Client: My target is human FAM13B: IPLDELQQGGHPDNEVPFIVRHVVDYIEEHGGLEQQGLFQVNGNAETVEWLRQRYDSGEEVDLVKEADVPSAISLLRFFLQELPEPVIPGSLHIHLMQLSQDYNNEDEFGRKLRFLLQQLPPVNYSLLKFLCRFLANVASHHEEIWSANSLAAVFGPDVFHIYTDVEDMKEQEIVSRIMAGLLENYYEFF

My starting antibody Fv is: VH: QVQLVESGGGVVQPGRSLRLSCTASGFTFSSYGMHWVRQAPAKGLEWVATIWYDGSNKQYADSVKGRFTFSRDNSQDTLYLQLNSLRPEDTAVYYCARDTYYDFWSPYYFDYWGQGTMVTVSS VL: AIRMTQSPSSFSASTGDRVTITCRASQGISSYVAWYQQKSGKAPKFLIYAASTLQSGVPSRFSGSGSGTDFTLTINSLQSEDFATYYCQQYYSYPLTFGQGTRVEIT

Predicted complex (target, then binder):
Amino acid sequence: IPLDELQQGGHPDNEVPFIVRHVVDYIEEHGGLEQQGLFQVNGNAETVEWLRQRYDSGEEVDLVKEADVPSAISLLRFFLQELPEPVIPGSLHIHLMQLSQDYNNEDEFGRKLRFLLQQLPPVNYSLLKFLCRFLANVASHHEEIWSANSLAAVFGPDVFHIYTDVEDMKEQEIVSRIMAGLLENYYEFF
Amino acid sequence: QVQLVESGGGVVQPGRSLRLSCTASGFTFSSYGMHWVRQAPAKGLEWVATIWYDGSNKQYADSVKGRFTFSRDNSQDTLYLQLNSLRPEDTAVYYCARDTYYDFWSPYYFDYWGQGTMVTVSS
Amino acid sequence: AIRMTQSPSSFSASTGDRVTITCRASQGISSYVAWYQQKSGKAPKFLIYAASTLQSGVPSRFSGSGSGTDFTLTINSLQSEDFATYYCQQYYSYPLTFGQGTRVEIT
Repeated sequence: IPLDELQQGGHPDNEVPFIVRHVVDYIEEHGGLEQQGLFQVNGNAETVEWLRQRYDSGEEVDLVKEADVPSAISLLRFFLQELPEPVIPGSLHIHLMQLSQDYNNEDEFGRKLRFLLQQLPPVNYSLLKFLCRFLANVASHHEEIWSANSLAAVFGPDVFHIYTDVEDMKEQEIVSRIMAGLLENYYEFF
Repeated sequence: QVQLVESGGGVVQPGRSLRLSCTASGFTFSSYGMHWVRQAPAKGLEWVATIWYDGSNKQYADSVKGRFTFSRDNSQDTLYLQLNSLRPEDTAVYYCARDTYYDFWSPYYFDYWGQGTMVTVSS
Repeated sequence: AIRMTQSPSSFSASTGDRVTITCRASQGISSYVAWYQQKSGKAPKFLIYAASTLQSGVPSRFSGSGSGTDFTLTINSLQSEDFATYYCQQYYSYPLTFGQGTRVEIT
């Protein structure tokens, strides 16, 4: 199911894909930010797939009646994973390893990250901004459990489509560093 | 010696098109990001566009976005700027400039400049 | 877009004078400023990066300073070849922007 068709129909200045906004608003409005174990429990696979098909068809979904927080989170992550091109496009990945040269220079790392964001297509930027606001909000509610670093480790792979294997450990480090930086300094970058 | 030589400027009517070229020599062209910067008569400098060393990423000033197209041919050490739907406010000397950045994806500053080519858009 | 505002717009000076040109950014940009010299009818010439670091081959009478929003180019003993227009440029974010220029003229 190509969830990316919903994103391609969105306008850069107006909104993120409806499914993303709807799911995030549900989580924030229904005590999801206060739950321990957030992101540690998968939603029911049948429920998540059924909800996904309804969003794809444009049907109205009442998440209060039909979902729970684990299912909403699973749906959000599945949406990010199923995009045909990651939120941070593969065309920008060719130079990611060069950022490791600036790990000890916070200003230069931040400057390069700012330019990375400006190279994003408008729809990708809007989605990233919205996602980072949500995750920064989660971090502020669960500082002892969900730091910017731990959230970056969970969502970094989904945003970049760079998943763990031994050969990719250096890429995983830079992906996590980028995501953590965006979450810790949200208002500096967005 | 690093050299950048622009060509293709001229006088055209509004709504018409021009194609500017910049030929490079004296350095490994395919290792550098490149820019176009313009200067209206008796005015200051305005950044127009950036292209990565491999041509895979391009950025444009809002004033030219959608009308200008930047490209490069690394086999001929040449930059191209296609100027479409030209307006009187596009009248300027157009410089190509080399970014000091080598293998970095972010722009920095411009260490070598061509002598420029004049574009005049008038009715 | 980050606006770079130079002052003064122009001024007259004599050989030997100490000249100071200021550049103010519309937001904090750390030290991501470059300076250029442009003589009439010629292309700009790169002078300074990172607000204060002289490019190789630039005479030591040129210096730059500043961080944040306020930046200064100083020419410590003006020479006849220094009569030109000077531009600051930020490379903190797109769009890359220049100051409007400061013209240093012969008295």

Where do they meet?

Consultant: On a helical surface, where the target's His95, Leu99, Phe115 and Leu116 lie alongside its charged Asp107, Glu108, Arg111 and Lys112. Binder residues carry VH or VL, unlabelled ones are the target's, and numbering is sequential along each chain. All structures and binding changes here are computed predictions, not observations.

Client: In CDR-H3, VH Phe104 grazes Gln98, and VH Trp105 rests against His95, Leu99, Lys112 and Leu116. Would VH F104W+W105F give me a better binder?

Consultant: No, a far worse one is predicted. It has no reliable pose, so contacts cannot explain the loss.

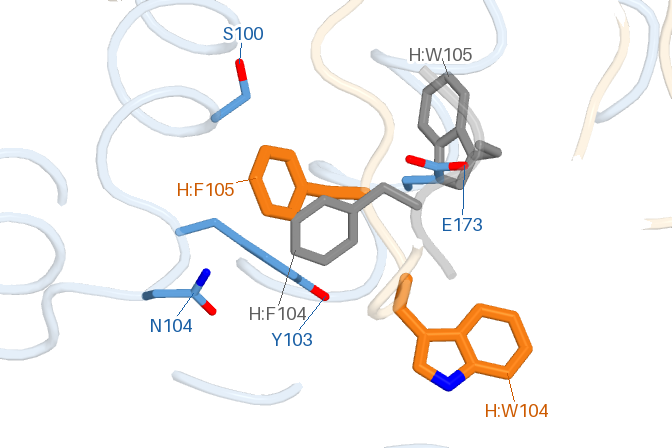
VH F104W+W105F, with the old binder overlaid on the new pose, old side chains gray, new ones orange, and target Ser100, Tyr103, Asn104 and Glu173 blue. Only one of the repeated predictions is pictured each time, with dashes for its possible hydrogen bonds; only those that persist from model to model count as bonds in the text.

Client: VH Tyr102 makes no lasting contact. Can I order VH Y102E without losing binding?

Consultant: Yes, predicted binding improves, and this becomes the baseline. The glutamate makes no lasting contact either, leaving the gain unexplained.

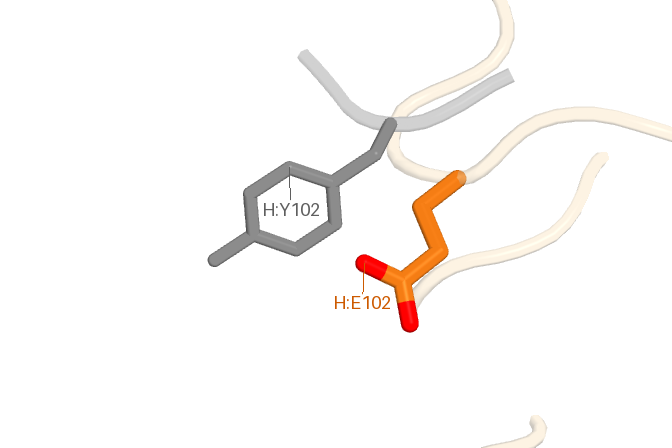
VH Y102E, with no target residue close enough to draw.

Client: VH Thr100 and Phe104 lack steady contacts, while VH Trp105 keeps its packing and hydrogen-bonds to Gln98. With VH T100Q+F104W+W105I, gain, loss or no real change?

Consultant: No real change is predicted, so the baseline stays. VH Ile105 lies against His95, Gln98, Leu99 and Lys112, and VH Trp104 brushes Gln98. This patch apparently accepts a nonaromatic hydrophobic side chain.

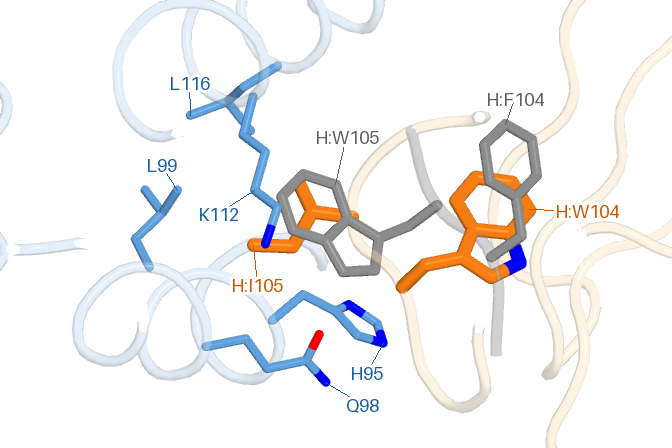
VH F104W+W105I beside target His95, Gln98, Leu99, Lys112 and Leu116.

Client: VH Gln59 hydrogen-bonds to Gln118's backbone, and VH Tyr108 packs and hydrogen-bonds with Glu108 and Arg111. What does VH Q59H+Y108D do?

Consultant: It severely impairs predicted binding, leaving no dependable pose. Aspartate may sacrifice ring packing and repel the target's Glu108, though neither edit is isolated.

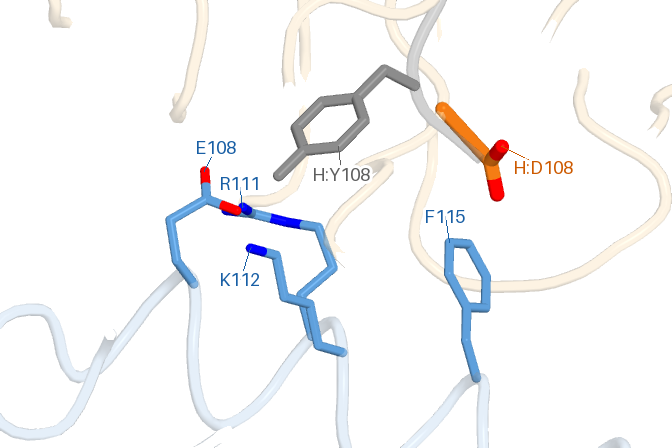
VH Y108D beside target Glu108, Arg111, Lys112 and Phe115.

Client: VH Trp105 covers the Leu99 patch. VL Tyr32, in CDR-L1, leans on Asp107 and Arg111 and hydrogen-bonds to Asp107 and Glu108. Would VH W105K + VL Y32Q bind better?

Consultant: No, it is predicted to be far worse, with no trustworthy placement. Trading two packed rings for flexible polar chains probably removes too much buried surface.

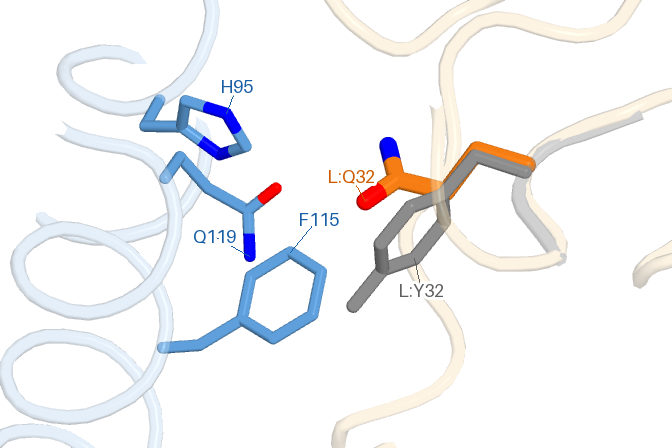
VL Y32Q, with the old binder overlaid on the new pose, near target His95, Phe115 and Gln119.

Client: Can I safely order VH T100Q+F104W+W105M, again replacing two noncontacting residues and the tryptophan on that patch?

Consultant: Yes, binding is expected to hold steady, and the baseline stays. VH Trp104 takes over the patch and hydrogen-bonds to Asp102, while VH Met105 meets Lys112, Phe115 and Leu116. VH Glu102 pairs with Lys112 but nears the like-charged Glu108, and VH Ser106 loses its bond to Arg111. Gains and losses may cancel.

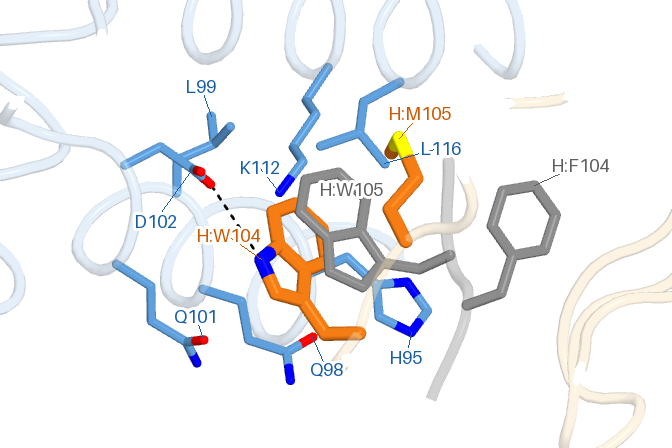
VH F104W+W105M, with the old binder overlaid on the new pose, near target His95, Leu99, Asp102, Lys112 and Leu116.

Client: Say we change only those noncontacting positions, with VH T100Q+F104H. Gain, loss or neither?

Consultant: A slight predicted gain, making this the baseline. Neither new residue holds onto the target, so the cause is unclear.

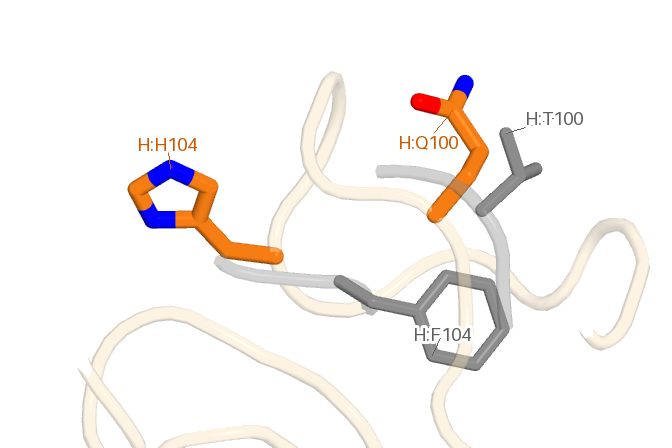
VH T100Q+F104H, with no target residue close enough to draw.

Client: VH His104 has no stable partner, VH Trp105 holds its patch, and VL Leu96 in CDR-L3 touches Phe115. What does VH H104W+W105F + VL L96F do?

Consultant: It sharply weakens predicted binding, and no convincing pose emerges. Crowding is possible, but no single edit can be blamed.

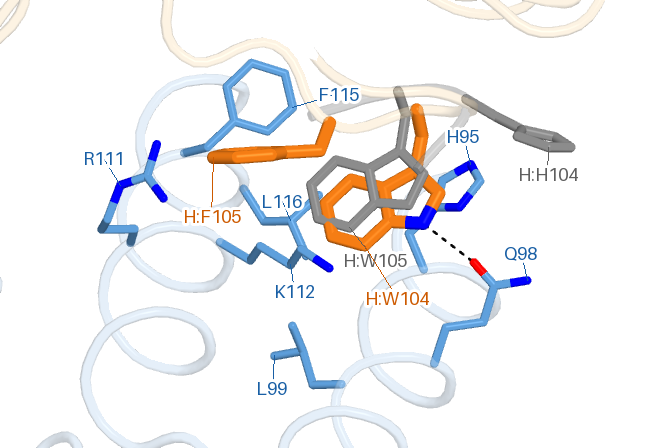
VH H104W+W105F beside target His95, Leu99, Lys112, Phe115 and Leu116.

Client: VH Asn57 in CDR-H2 skims Leu92 and Gln119. Would VH N57Y+H104W+W105F, with that same CDR-H3 pair, be better?

Consultant: No, the prediction is far worse, again without a reliable pose. The shared pair looks suspect in these backgrounds.

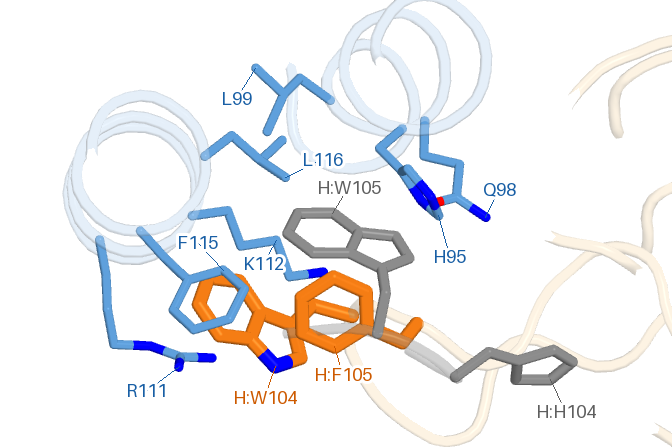
VH H104W+W105F near target His95, Gln98, Leu99, Arg111 and Phe115.

Client: VH Ser106 hydrogen-bonds to Arg111, while VH His104 and Tyr109 lack steady contacts. Can I order VH H104E+S106A+Y109A without losing binding?

Consultant: Yes, binding is predicted to improve, and this becomes the baseline. VH Glu104 forms a salt bridge with Lys112, and VH Ala106 nestles against the same lysine. CDR-H2 gains hydrogen bonds to His95 and Gln119, although some VL contacts go. Matching both the lysine's charge and its hydrocarbon stem plausibly helps, but the edits share the credit.

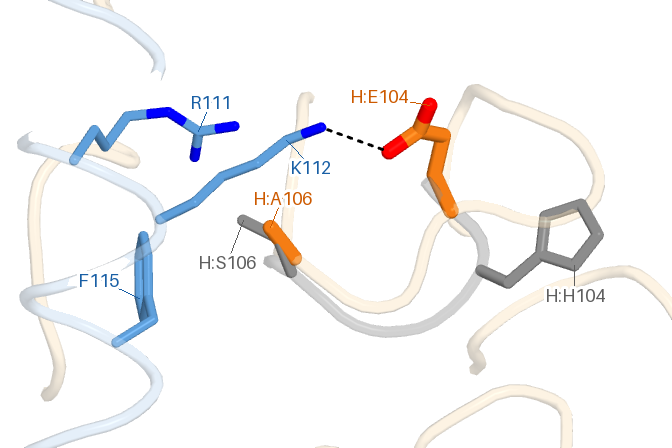
VH H104E+S106A beside target Arg111, Lys112 and Phe115.

Client: VH Glu104 now pairs with Lys112, VH Tyr112 has no regular contact, and VL Leu96 meets Phe115. With VH E104H+Y112I + VL L96W, gain, loss or neither?

Consultant: A large predicted loss. VH His104 hardly reaches Lys112, VH Ile112 stays unengaged, and VL Trp96 still meets Phe115. CDR-H2 loses bonds to His95 and Gln119. The missing salt bridge, the added bulk or both may be responsible.

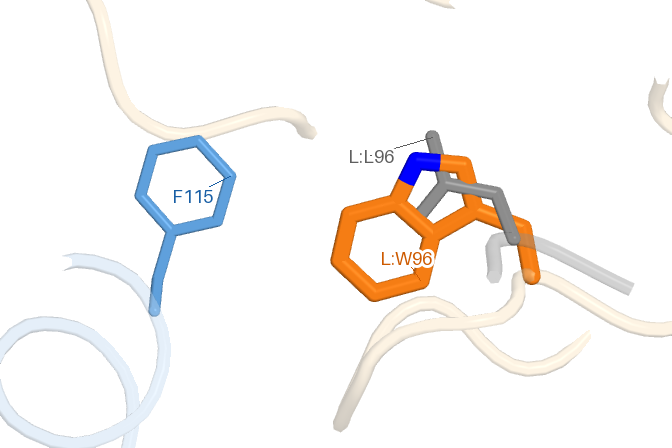
VL L96W beside target Phe115.

Client: VH Ser56 grazes His95, while VH Tyr112 and VL Ser31 have no steady partners. What does VH S56Y+Y112I + VL S31K do?

Consultant: It leaves predicted binding about unchanged, so the baseline stays. Of the new residues only VH Tyr56 makes contact, against Ser91, apparently adding little.

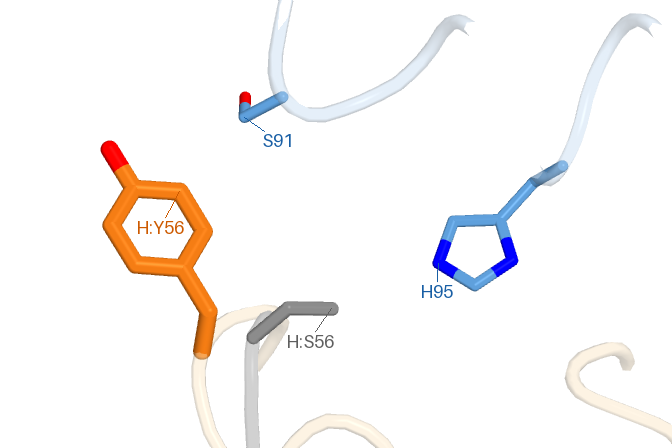
VH S56Y beside target Ser91 and His95.

Client: Would VH S56H+Y112I, replacing the same grazing serine and unengaged tyrosine, give a better binder?

Consultant: No, an equivalent one is predicted. Neither new residue engages the target, suggesting both positions are tolerant.

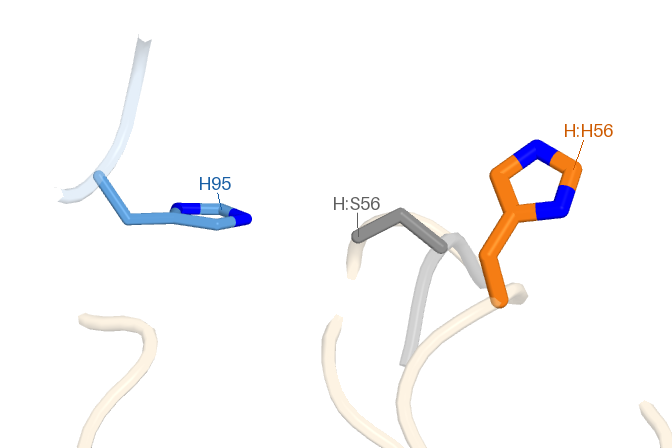
VH S56H beside target His95.

Client: VL Tyr94 lies against Phe115 and Gln118, and its backbone hydrogen-bonds to Gln118. Can I safely order VL Y94T?

Consultant: No, predicted binding drops. Threonine keeps the backbone bond and adds another hydrogen bond to Gln118, but the ring packing goes and CDR-H2 contacts shift. The extra bond seemingly cannot replace an aromatic face.

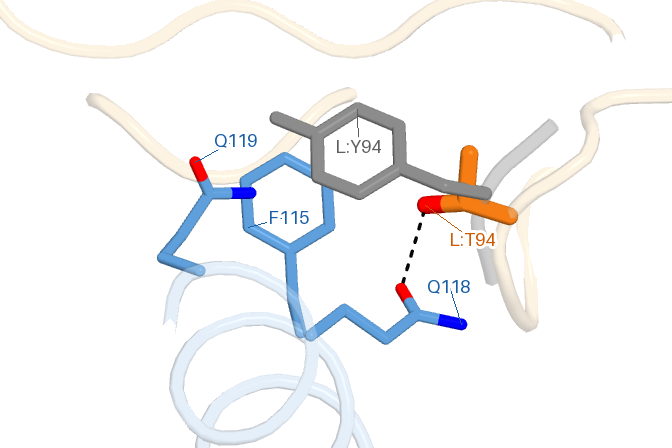
VL Y94T beside target Phe115, Gln118 and Gln119.

Client: VH Glu104 pairs with Lys112, VH Trp105 contacts His95, Gln98, Lys112 and Leu116, and VH Ala109 is unengaged. With VH E104W+W105F+A109Y, gain, loss or neither?

Consultant: No real change is predicted, so the baseline stays. VH Trp104 covers His95, Gln98, Leu99, Lys112 and Leu116, while VH Phe105 meets Lys112, Phe115 and Leu116, perhaps offsetting the lost salt bridge. VH Ala106, absent from the earlier designs with this pair, might accommodate it, but nothing isolates that.

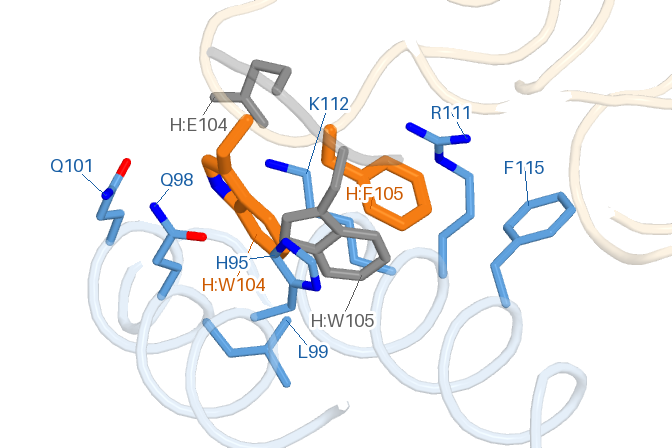
VH E104W+W105F beside target His95, Gln98, Leu99, Lys112 and Phe115.

Client: Which design is best overall?

Consultant: The one carrying VH T100Q+Y102E+F104E+S106A+Y109A, with a confidently modelled interface and far better predicted binding than the start: VH: QVQLVESGGGVVQPGRSLRLSCTASGFTFSSYGMHWVRQAPAKGLEWVATIWYDGSNKQYADSVKGRFTFSRDNSQDTLYLQLNSLRPEDTAVYYCARDQYEDEWAPYAFDYWGQGTMVTVSS VL: AIRMTQSPSSFSASTGDRVTITCRASQGISSYVAWYQQKSGKAPKFLIYAASTLQSGVPSRFSGSGSGTDFTLTINSLQSEDFATYYCQQYYSYPLTFGQGTRVEIT

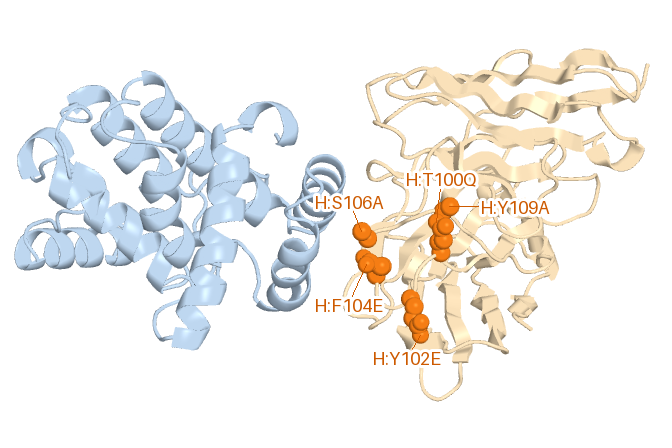
The final complex, with the target pale blue, the binder pale orange, and side chains that differ from the start as orange spheres.

Client: What does this target want from a binder?

Consultant: The predictions favor hydrophobic cover around His95 and Leu116, supplied by VH Trp105, although isoleucine or methionine can serve beside VH Trp104. They favor acidic VH Glu104 with small VH Ala106 at Lys112, and VH Glu102 despite its lack of steady contact. They also favor keeping VH Tyr108 and VL Tyr32 at Glu108 and Arg111, VL Tyr94 and VL Leu96 on Phe115, and polar CDR-H2 partners for His95 and Gln119.

They disfavor designs that trade those tyrosines for smaller polar residues or enlarge VL Leu96, though most of that evidence comes from combined edits. Pairing VH Trp104 with VH Phe105 is risky and at best neutral.